The surface that the nanobody covers on its target, a DUF3997 domain-containing protein from Pseudomonadota, is built from strands and neighbouring loops, and mixes hydrophobic, small polar and acidic side chains. Every structure and every change in binding described here is computed, and none has been measured.

Target sequence: MTAWRRALLLVMAGFLSSCSLFDSGVEWRGGPYALLWIDTPENVSLARDEGEGSWDVLVDSTVFAVGWDGRYLVAKQHPEGNRGTTSYFIVDTATRSPQGAVRETVTGPLTAPAFEQKAMAMALPAFSTVLDHLQ

Starting nanobody: EVQLVESGGGLVQPGRSLTLSCAASGFSVSRYITGWYRQAPGKQRELVAAIANGSEKYIDSVRGRFTISRDNAKNSIYLQMNSLRPEDTALYYCARIAIYIGGNPGLDYWGQGTQVTVSS

Each mutant is made from, and compared with, the reference, meaning the best design so far. Target residues are always identified as such, and all others belong to the nanobody, whose binding loops are CDR1, CDR2 and CDR3. Numbering runs sequentially along each chain.

## Mutant 1: positions 28 and 100

The starting nanobody cannot be placed reliably on the target, so its contacts are unknown. What follows from changing Ser28 to Thr in CDR1 and Tyr100 to Pro in CDR3?

Prediction: The pair is tolerated, without gain, and the reference stays. Placement remains uncertain, although proline restricts the shapes a loop can take.

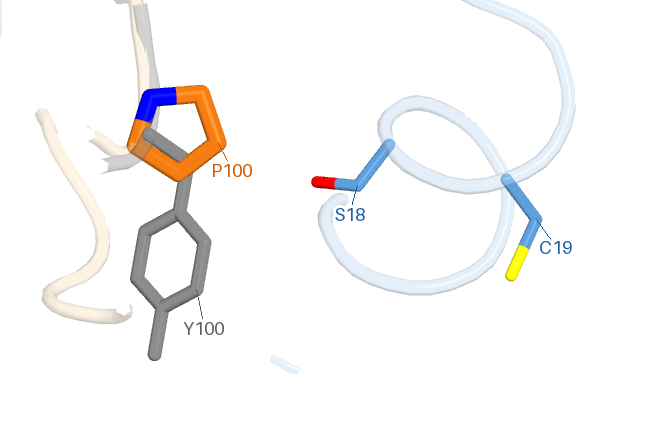
Tyr100 to Pro near target Ser18 and Cys19, with the old side chain gray, the new one orange and target residues blue. In every panel, a dashed line is a polar contact in that particular model; the discussion ignores those that don't recur across predictions.

## Mutant 2: positions 30 and 55

Ser30 to Asp adds a negative charge to CDR1, and Ser55 to Arg a positive one to CDR2. How does binding respond?

Prediction: The modelled interaction stays about the same, and neither replacement is kept. No partner can be assigned to either charge.

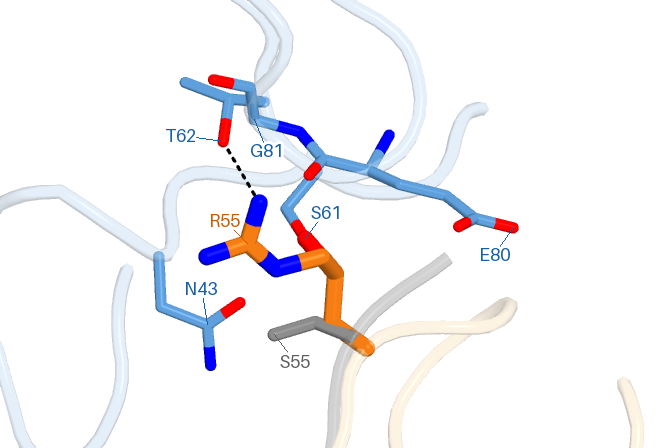
Ser55 to Arg near target Asn43, Ser61 and Glu80, with the reference overlaid on the mutant's pose.

## Mutant 3: positions 31 and 109

Arg31 to Tyr removes a charge from CDR1, while Tyr109 to Phe removes a hydroxyl from CDR3. What is the effect?

Prediction: The pair is expected to impair binding and is dropped. With neither design docked reliably, contacts cannot explain the loss.

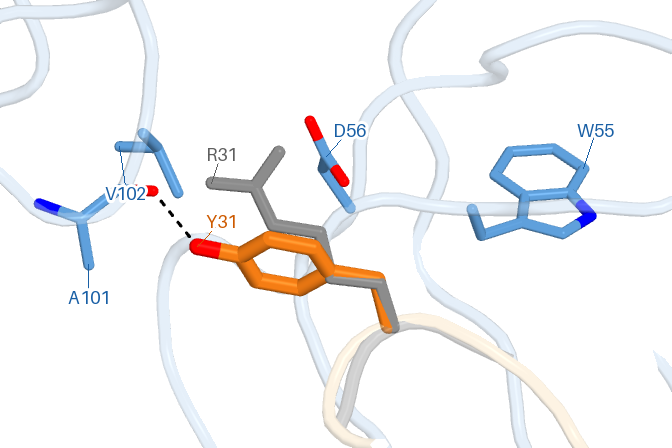
Arg31 to Tyr near target Trp55 and Asp56, with the reference overlaid on the mutant's pose.

## Mutant 4: positions 96 and 98

Within CDR3, Arg96 to Tyr trades a charge for a ring, and Ala98 to Thr enlarges a small side chain. How does the mutant fare?

Prediction: The modelled interaction gets weaker, so the reference stands. Lost charge or added bulk could be responsible, but the structure is too uncertain to say.

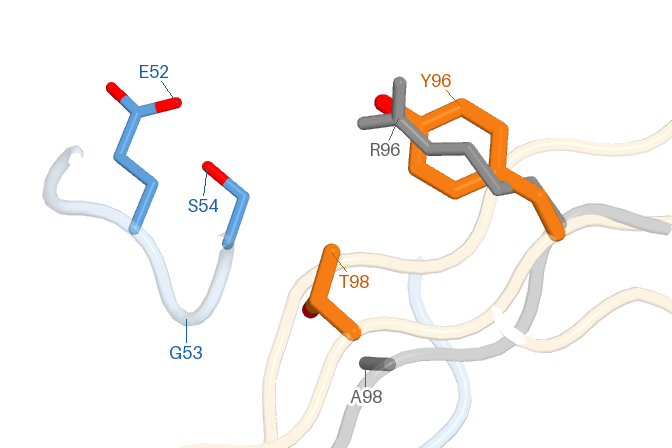
Arg96 to Tyr and Ala98 to Thr near target Glu52, Gly53 and Ser54, with the reference overlaid on the mutant's pose.

## Mutant 5: positions 32 and 107

What happens when Tyr32 to Arg takes a ring out of CDR1 and Leu107 to Tyr puts one into CDR3?

Prediction: Computed binding is essentially unchanged, and the pair is not adopted. The nanobody still has no well-defined position.

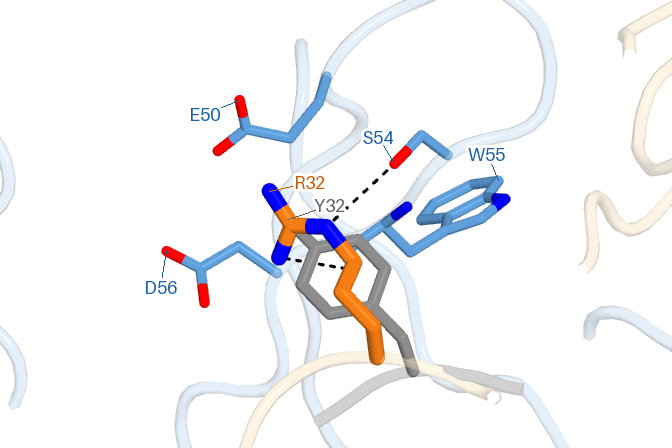
Tyr32 to Arg near target Glu50, Trp55 and Asp56.

## Mutant 6: positions 99 and 107

Ile99 to Ala and Leu107 to Val both shorten hydrophobic side chains in CDR3. Does that matter?

Prediction: The trimming is predicted to be damaging and is discarded. Having less nonpolar surface to bury is a plausible cause, though no dependable contacts support it.

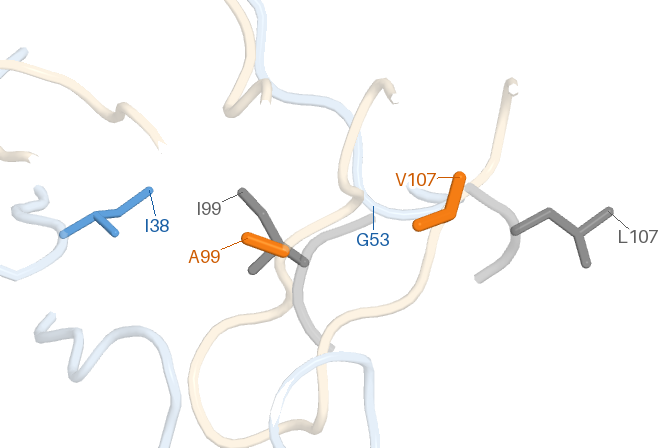
Ile99 to Ala and Leu107 to Val with target Ile38 and Gly53, the reference overlaid on the mutant's pose.

## Mutant 7: positions 97 and 99

Ile97 to Met and Ile99 to Val reshape two CDR3 side chains while keeping them hydrophobic. What results?

Prediction: Together they are tolerated, and the reference is unchanged. These conservative replacements leave the docking unresolved.

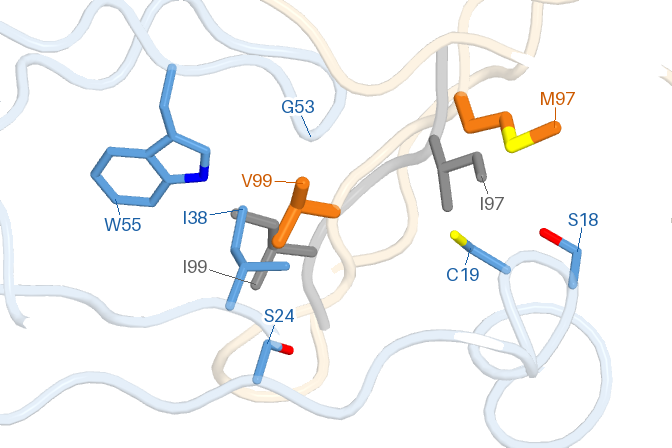
Ile97 to Met and Ile99 to Val with target Ser24, Ile38, Gly53 and Trp55.

## Mutant 8: positions 54 and 107

Gly54 to Ser adds a hydroxyl to CDR2, and Leu107 to Phe adds a ring to CDR3. How does this compare with the reference?

Prediction: Modelled binding is about level, so neither is retained. Where the new side chains meet the target, if at all, is unclear.

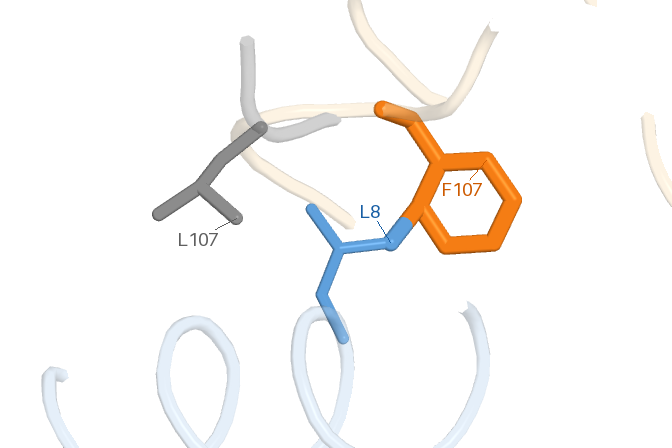
Leu107 to Phe near target Leu8, with the reference overlaid on the mutant's pose.

## Mutant 9: positions 28 and 100

Ser28 to Pro constrains the CDR1 backbone, and Tyr100 to Asn puts a smaller polar residue in CDR3. What is the effect?

Prediction: The pair is predicted to improve binding, and this mutant becomes the reference. The nanobody now has a credible position, in which Pro28 makes no consistent contact and Asn100 only grazes target Leu16. Such contacts do not explain the gain. An effect on loop shape is possible, and mutant 1 suggests that simply removing Tyr100 is not enough.

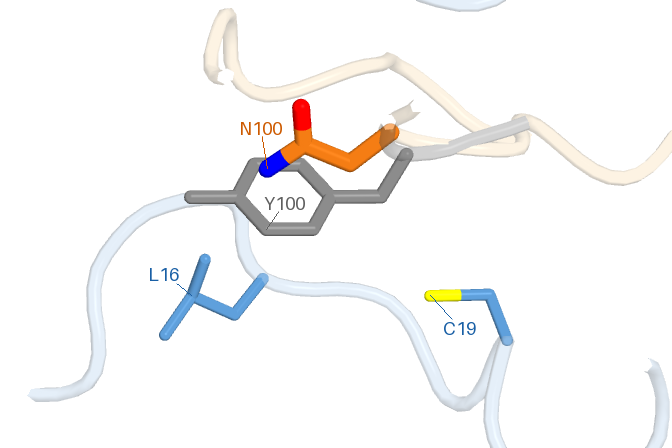
Tyr100 to Asn near target Leu16 and Cys19.

## Mutant 10: positions 59 and 109

Ile59 in CDR2 brushes target Leu21, while Tyr109 lies against target Arg5 and hydrogen-bonds to it. What do Ile59 to Tyr and Tyr109 to Glu do?

Prediction: They weaken the modelled interaction and are set aside. The mutant cannot be placed reliably. Losing the ring against target Arg5 may contribute, but the added bulk at position 59 cannot be excluded.

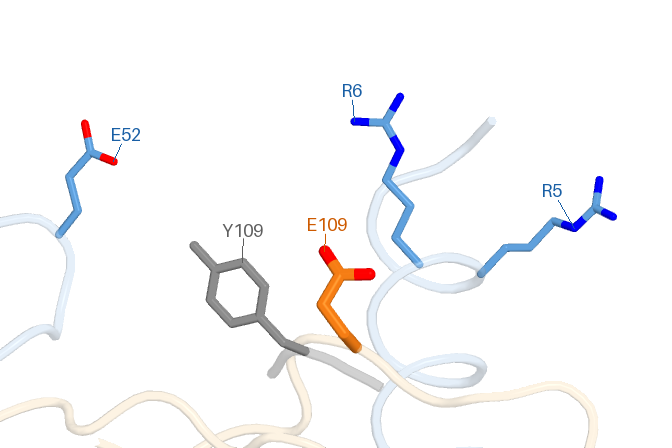
Tyr109 to Glu near target Arg5, Arg6 and Glu52.

## Mutant 11: positions 33 and 99

Ile33 in CDR1 rests on target Phe22 and Ile38. Ile99 also meets target Ile38 and shares a backbone hydrogen bond with target Gly53. What comes of Ile33 to Met with Ile99 to Leu?

Prediction: Binding is predicted to suffer, and the reference holds. The docking becomes uncertain. Both replacements are hydrophobic, which suggests that shape also matters at one or both positions.

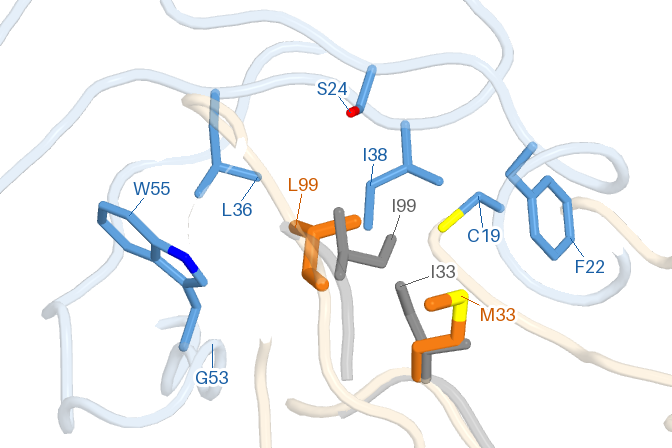
Ile33 to Met and Ile99 to Leu with target Phe22, Leu36, Ile38 and Trp55.

## Mutant 12: positions 55 and 101

Ser55 hydrogen-bonds to target Asp39, and Ile101 in CDR3 sits against target Ser24 and Val26. How do Ser55 to Thr and Ile101 to Glu fare?

Prediction: The pair is predicted to be severely damaging and is rejected. No dependable arrangement remains. Threonine keeps a hydroxyl, so the likelier cause is the cost of burying glutamate against target Val26, although neither replacement is tested alone.

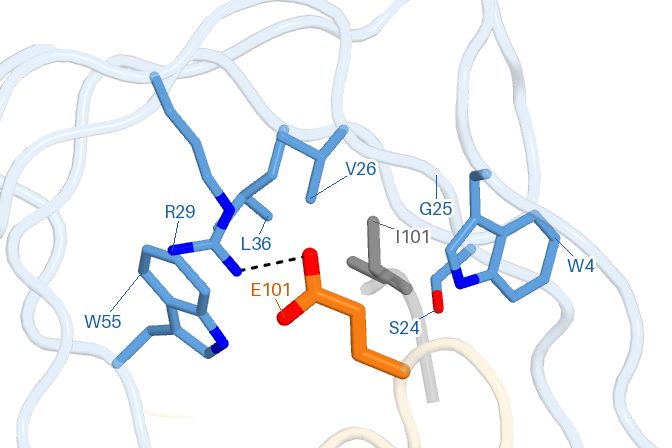
Ile101 to Glu near target Ser24, Gly25, Val26 and Trp55.

## Mutant 13: positions 32 and 106

Tyr32 hydrogen-bonds to target Glu50 and leans on target Trp55. Gly106 in CDR3 skims target Phe15, Glu52 and Gly53. What follows from Tyr32 to Arg with Gly106 to Pro?

Prediction: The modelled interaction gets weaker, and neither is kept. Placement turns unreliable, perhaps because ring packing is lost or proline distorts CDR3. Arg32 is tolerated in mutant 5, but the reference there has no defined interface to disturb.

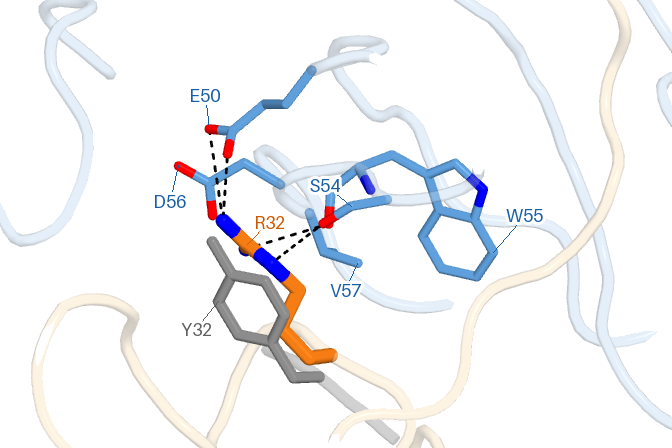
Tyr32 to Arg near target Glu50, Trp55, Asp56 and Val57.

## Mutant 14: positions 33 and 52

Ile33 contacts target Phe22 and Ile38, and Ala52 in CDR2 touches the same phenylalanine. What happens when Ile33 to Tyr and Ala52 to Val enlarge both?

Prediction: The modelled interaction gets much stronger, making this the new reference. The nanobody shifts, with Tyr33 lying against target Leu36, Ile38, Trp55 and Val57, and Val52 against target Phe22 and Ile38.

Elsewhere, Arg31 gains a backbone hydrogen bond with target Val57, Tyr32 settles against target Glu50, and Asn53 meets target Ile38. In exchange, Ala50 leaves target Phe22, Ile101 leaves target Ser24, and Ser55 loses its bond to target Asp39.

The larger side chains probably cover the hydrophobic patch more fully, and a broad, rigid ring may suit it better than the flexible methionine of mutant 11. The credit nevertheless belongs to the pair.

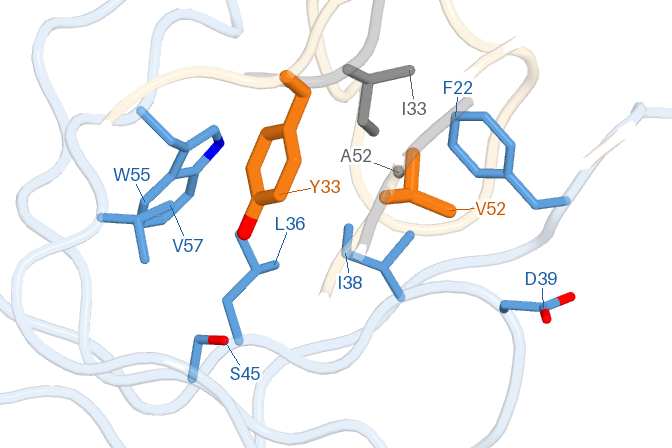
Ile33 to Tyr and Ala52 to Val with target Phe22, Leu36, Ile38, Trp55 and Val57.

## Mutant 15: positions 53 and 54

In CDR2, Asn53 touches target Ile38 and hydrogen-bonds to target Ser45 and the backbone of target Asn43. Gly54 has no lasting contact. What results from Asn53 to Gly with Gly54 to Ser?

Prediction: The pair is predicted to be advantageous and is carried into the reference. Gly53 only grazes target Asn43, but Ser54 bonds to that residue through both backbone and side chain, and Ser55 regains its bond to target Asp39. Glycine may let the turn bend so that both serines reach their partners. Ser54 brings no gain in mutant 8, so any benefit from it seems to depend on context.

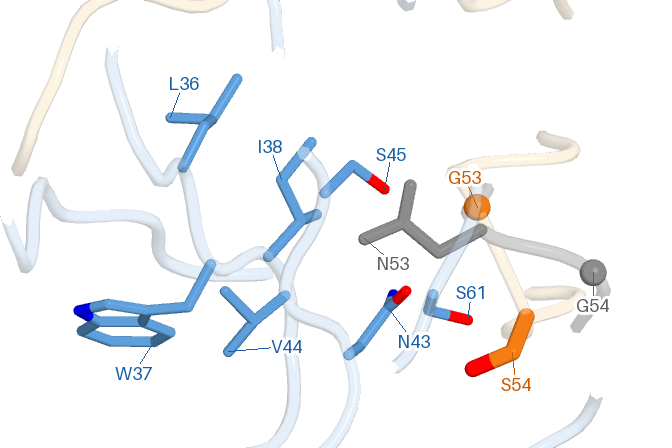
Asn53 to Gly and Gly54 to Ser with target Ile38, Asn43, Ser45 and Ser61.

## Mutant 16: positions 57 and 100

Lys57 in CDR2 lies along target Leu21 and forms a salt bridge with target Asp39, while Asn100 now lightly touches target Ser24. How does binding respond to Lys57 to Arg and Asn100 to Gly?

Prediction: Computed binding is greatly impaired, and the reference stays. The nanobody moves, and Arg57 keeps the salt bridge but exchanges target Leu21 for target Phe22. Gly100 still makes little contact. Leu47 and Ala50 reach target Phe22, and the Ile99 backbone bonds to target Trp55, yet Ser54 loses its bonds to target Asn43 and Ser55 its bond to target Asp39. A bulkier arginine or a looser CDR3 may pull the serines out of position.

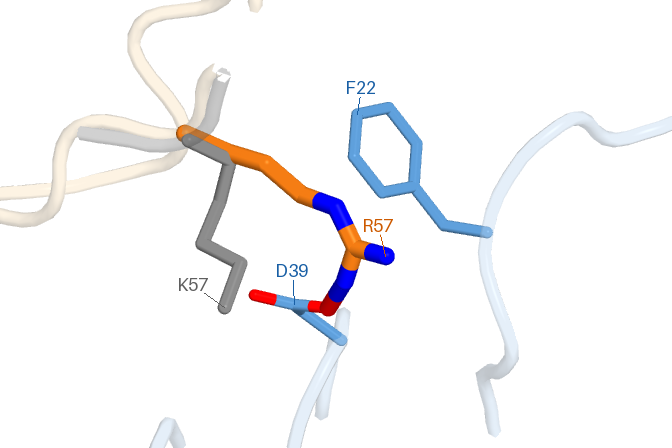
Lys57 to Arg near target Phe22 and Asp39, with the reference overlaid on the mutant's pose.

## Mutant 17: positions 98 and 102

In CDR3, Ala98 fits against target Gly53, and the backbone of Gly102 hydrogen-bonds to target Ser24. What do Ala98 to Thr and Gly102 to Tyr do?

Prediction: They make the modelled interaction far weaker and are dropped. The nanobody loses its defined position, possibly because these close approaches leave no room for larger residues. Thr98 also appears in the impaired mutant 4, but is never isolated.

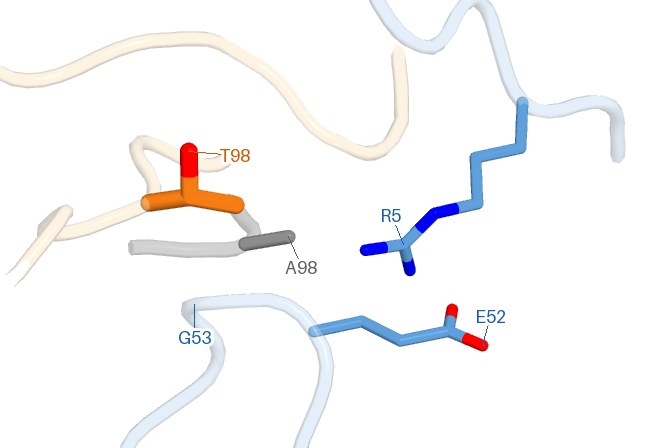
Ala98 to Thr near target Arg5, Glu52 and Gly53.

## Mutant 18: positions 55 and 104

Ser55 hydrogen-bonds to target Asp39 and Asn43, and Asn104 in CDR3 to target Ser20. What is the effect of Ser55 to Arg with Asn104 to Gly?

Prediction: The pair is predicted to impair binding and is not kept. Arg55 spreads over target Asp39, Thr40 and Asn43 but hydrogen-bonds only to the threonine, and Gly104 merely brushes target Ser20 and Phe22. Ser54 gains a bond to target Ser61, while Gly102 loses one to target Ser24 and Asp108 stops packing against target Ser54. The new contacts probably fail to repay the lost hydrogen bonds. Arg55 is tolerated in mutant 2, where no such bonds are established.

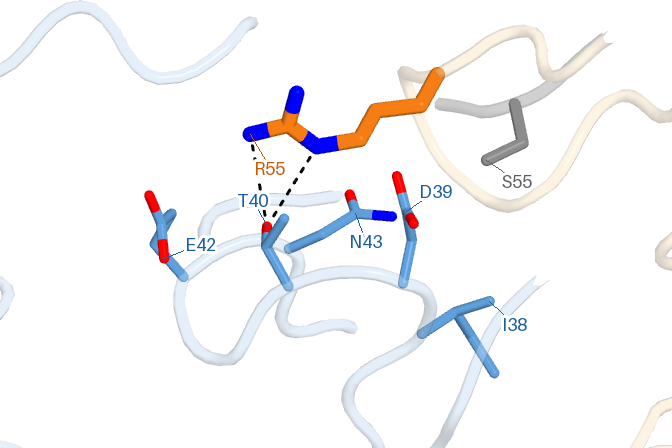
Ser55 to Arg near target Asp39, Thr40 and Asn43.

## What the target wants

The best design overall is mutant 15, predicted to bind far better than the start. It carries Ser28 to Pro, Ile33 to Tyr, Ala52 to Val, Asn53 to Gly, Gly54 to Ser and Tyr100 to Asn.

Final nanobody: EVQLVESGGGLVQPGRSLTLSCAASGFPVSRYYTGWYRQAPGKQRELVAAIVGSSEKYIDSVRGRFTISRDNAKNSIYLQMNSLRPEDTALYYCARIAINIGGNPGLDYWGQGTQVTVSS

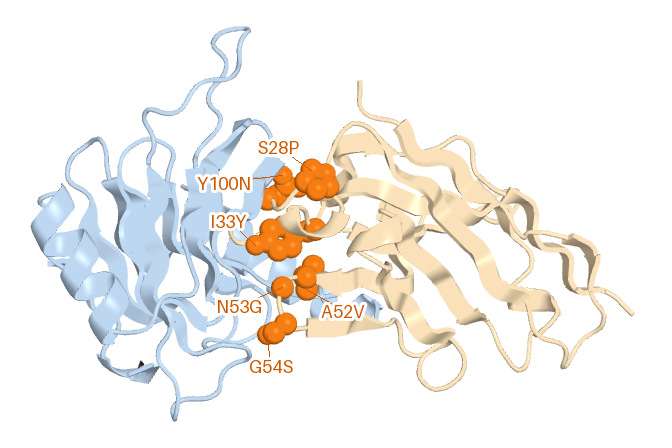
The whole final complex, with the target pale blue, the nanobody pale orange and side chains that differ from the start as orange spheres.

The predictions favor a well-fitted hydrophobic centre. The ring of Tyr33 covers target Leu36, Ile38 and Val57, the branched Val52 and Ile99 meet target Phe22 and Ile38, and Ile101 lies against target Val26 and Trp55.

Around this centre they favor partners for the target's acids: Arg31 with target Asp56, Lys57 with target Asp39, and Arg96 and Tyr32 with target Glu50. Small residues suit the close approaches, namely Gly53, Ser54 and Ser55 beside the target's Asp39 and Asn43, and Ala98 and Gly102 in CDR3. Asn104 and Asp108 add hydrogen bonds to target Ser20 and Ser54, respectively.

Because the replacements come in pairs, the cautions are inferences. The predictions argue against a negative charge at position 101, added bulk at 98 or 102, proline at 106, and even conservative-looking changes that draw the CDR2 serines away from their partners.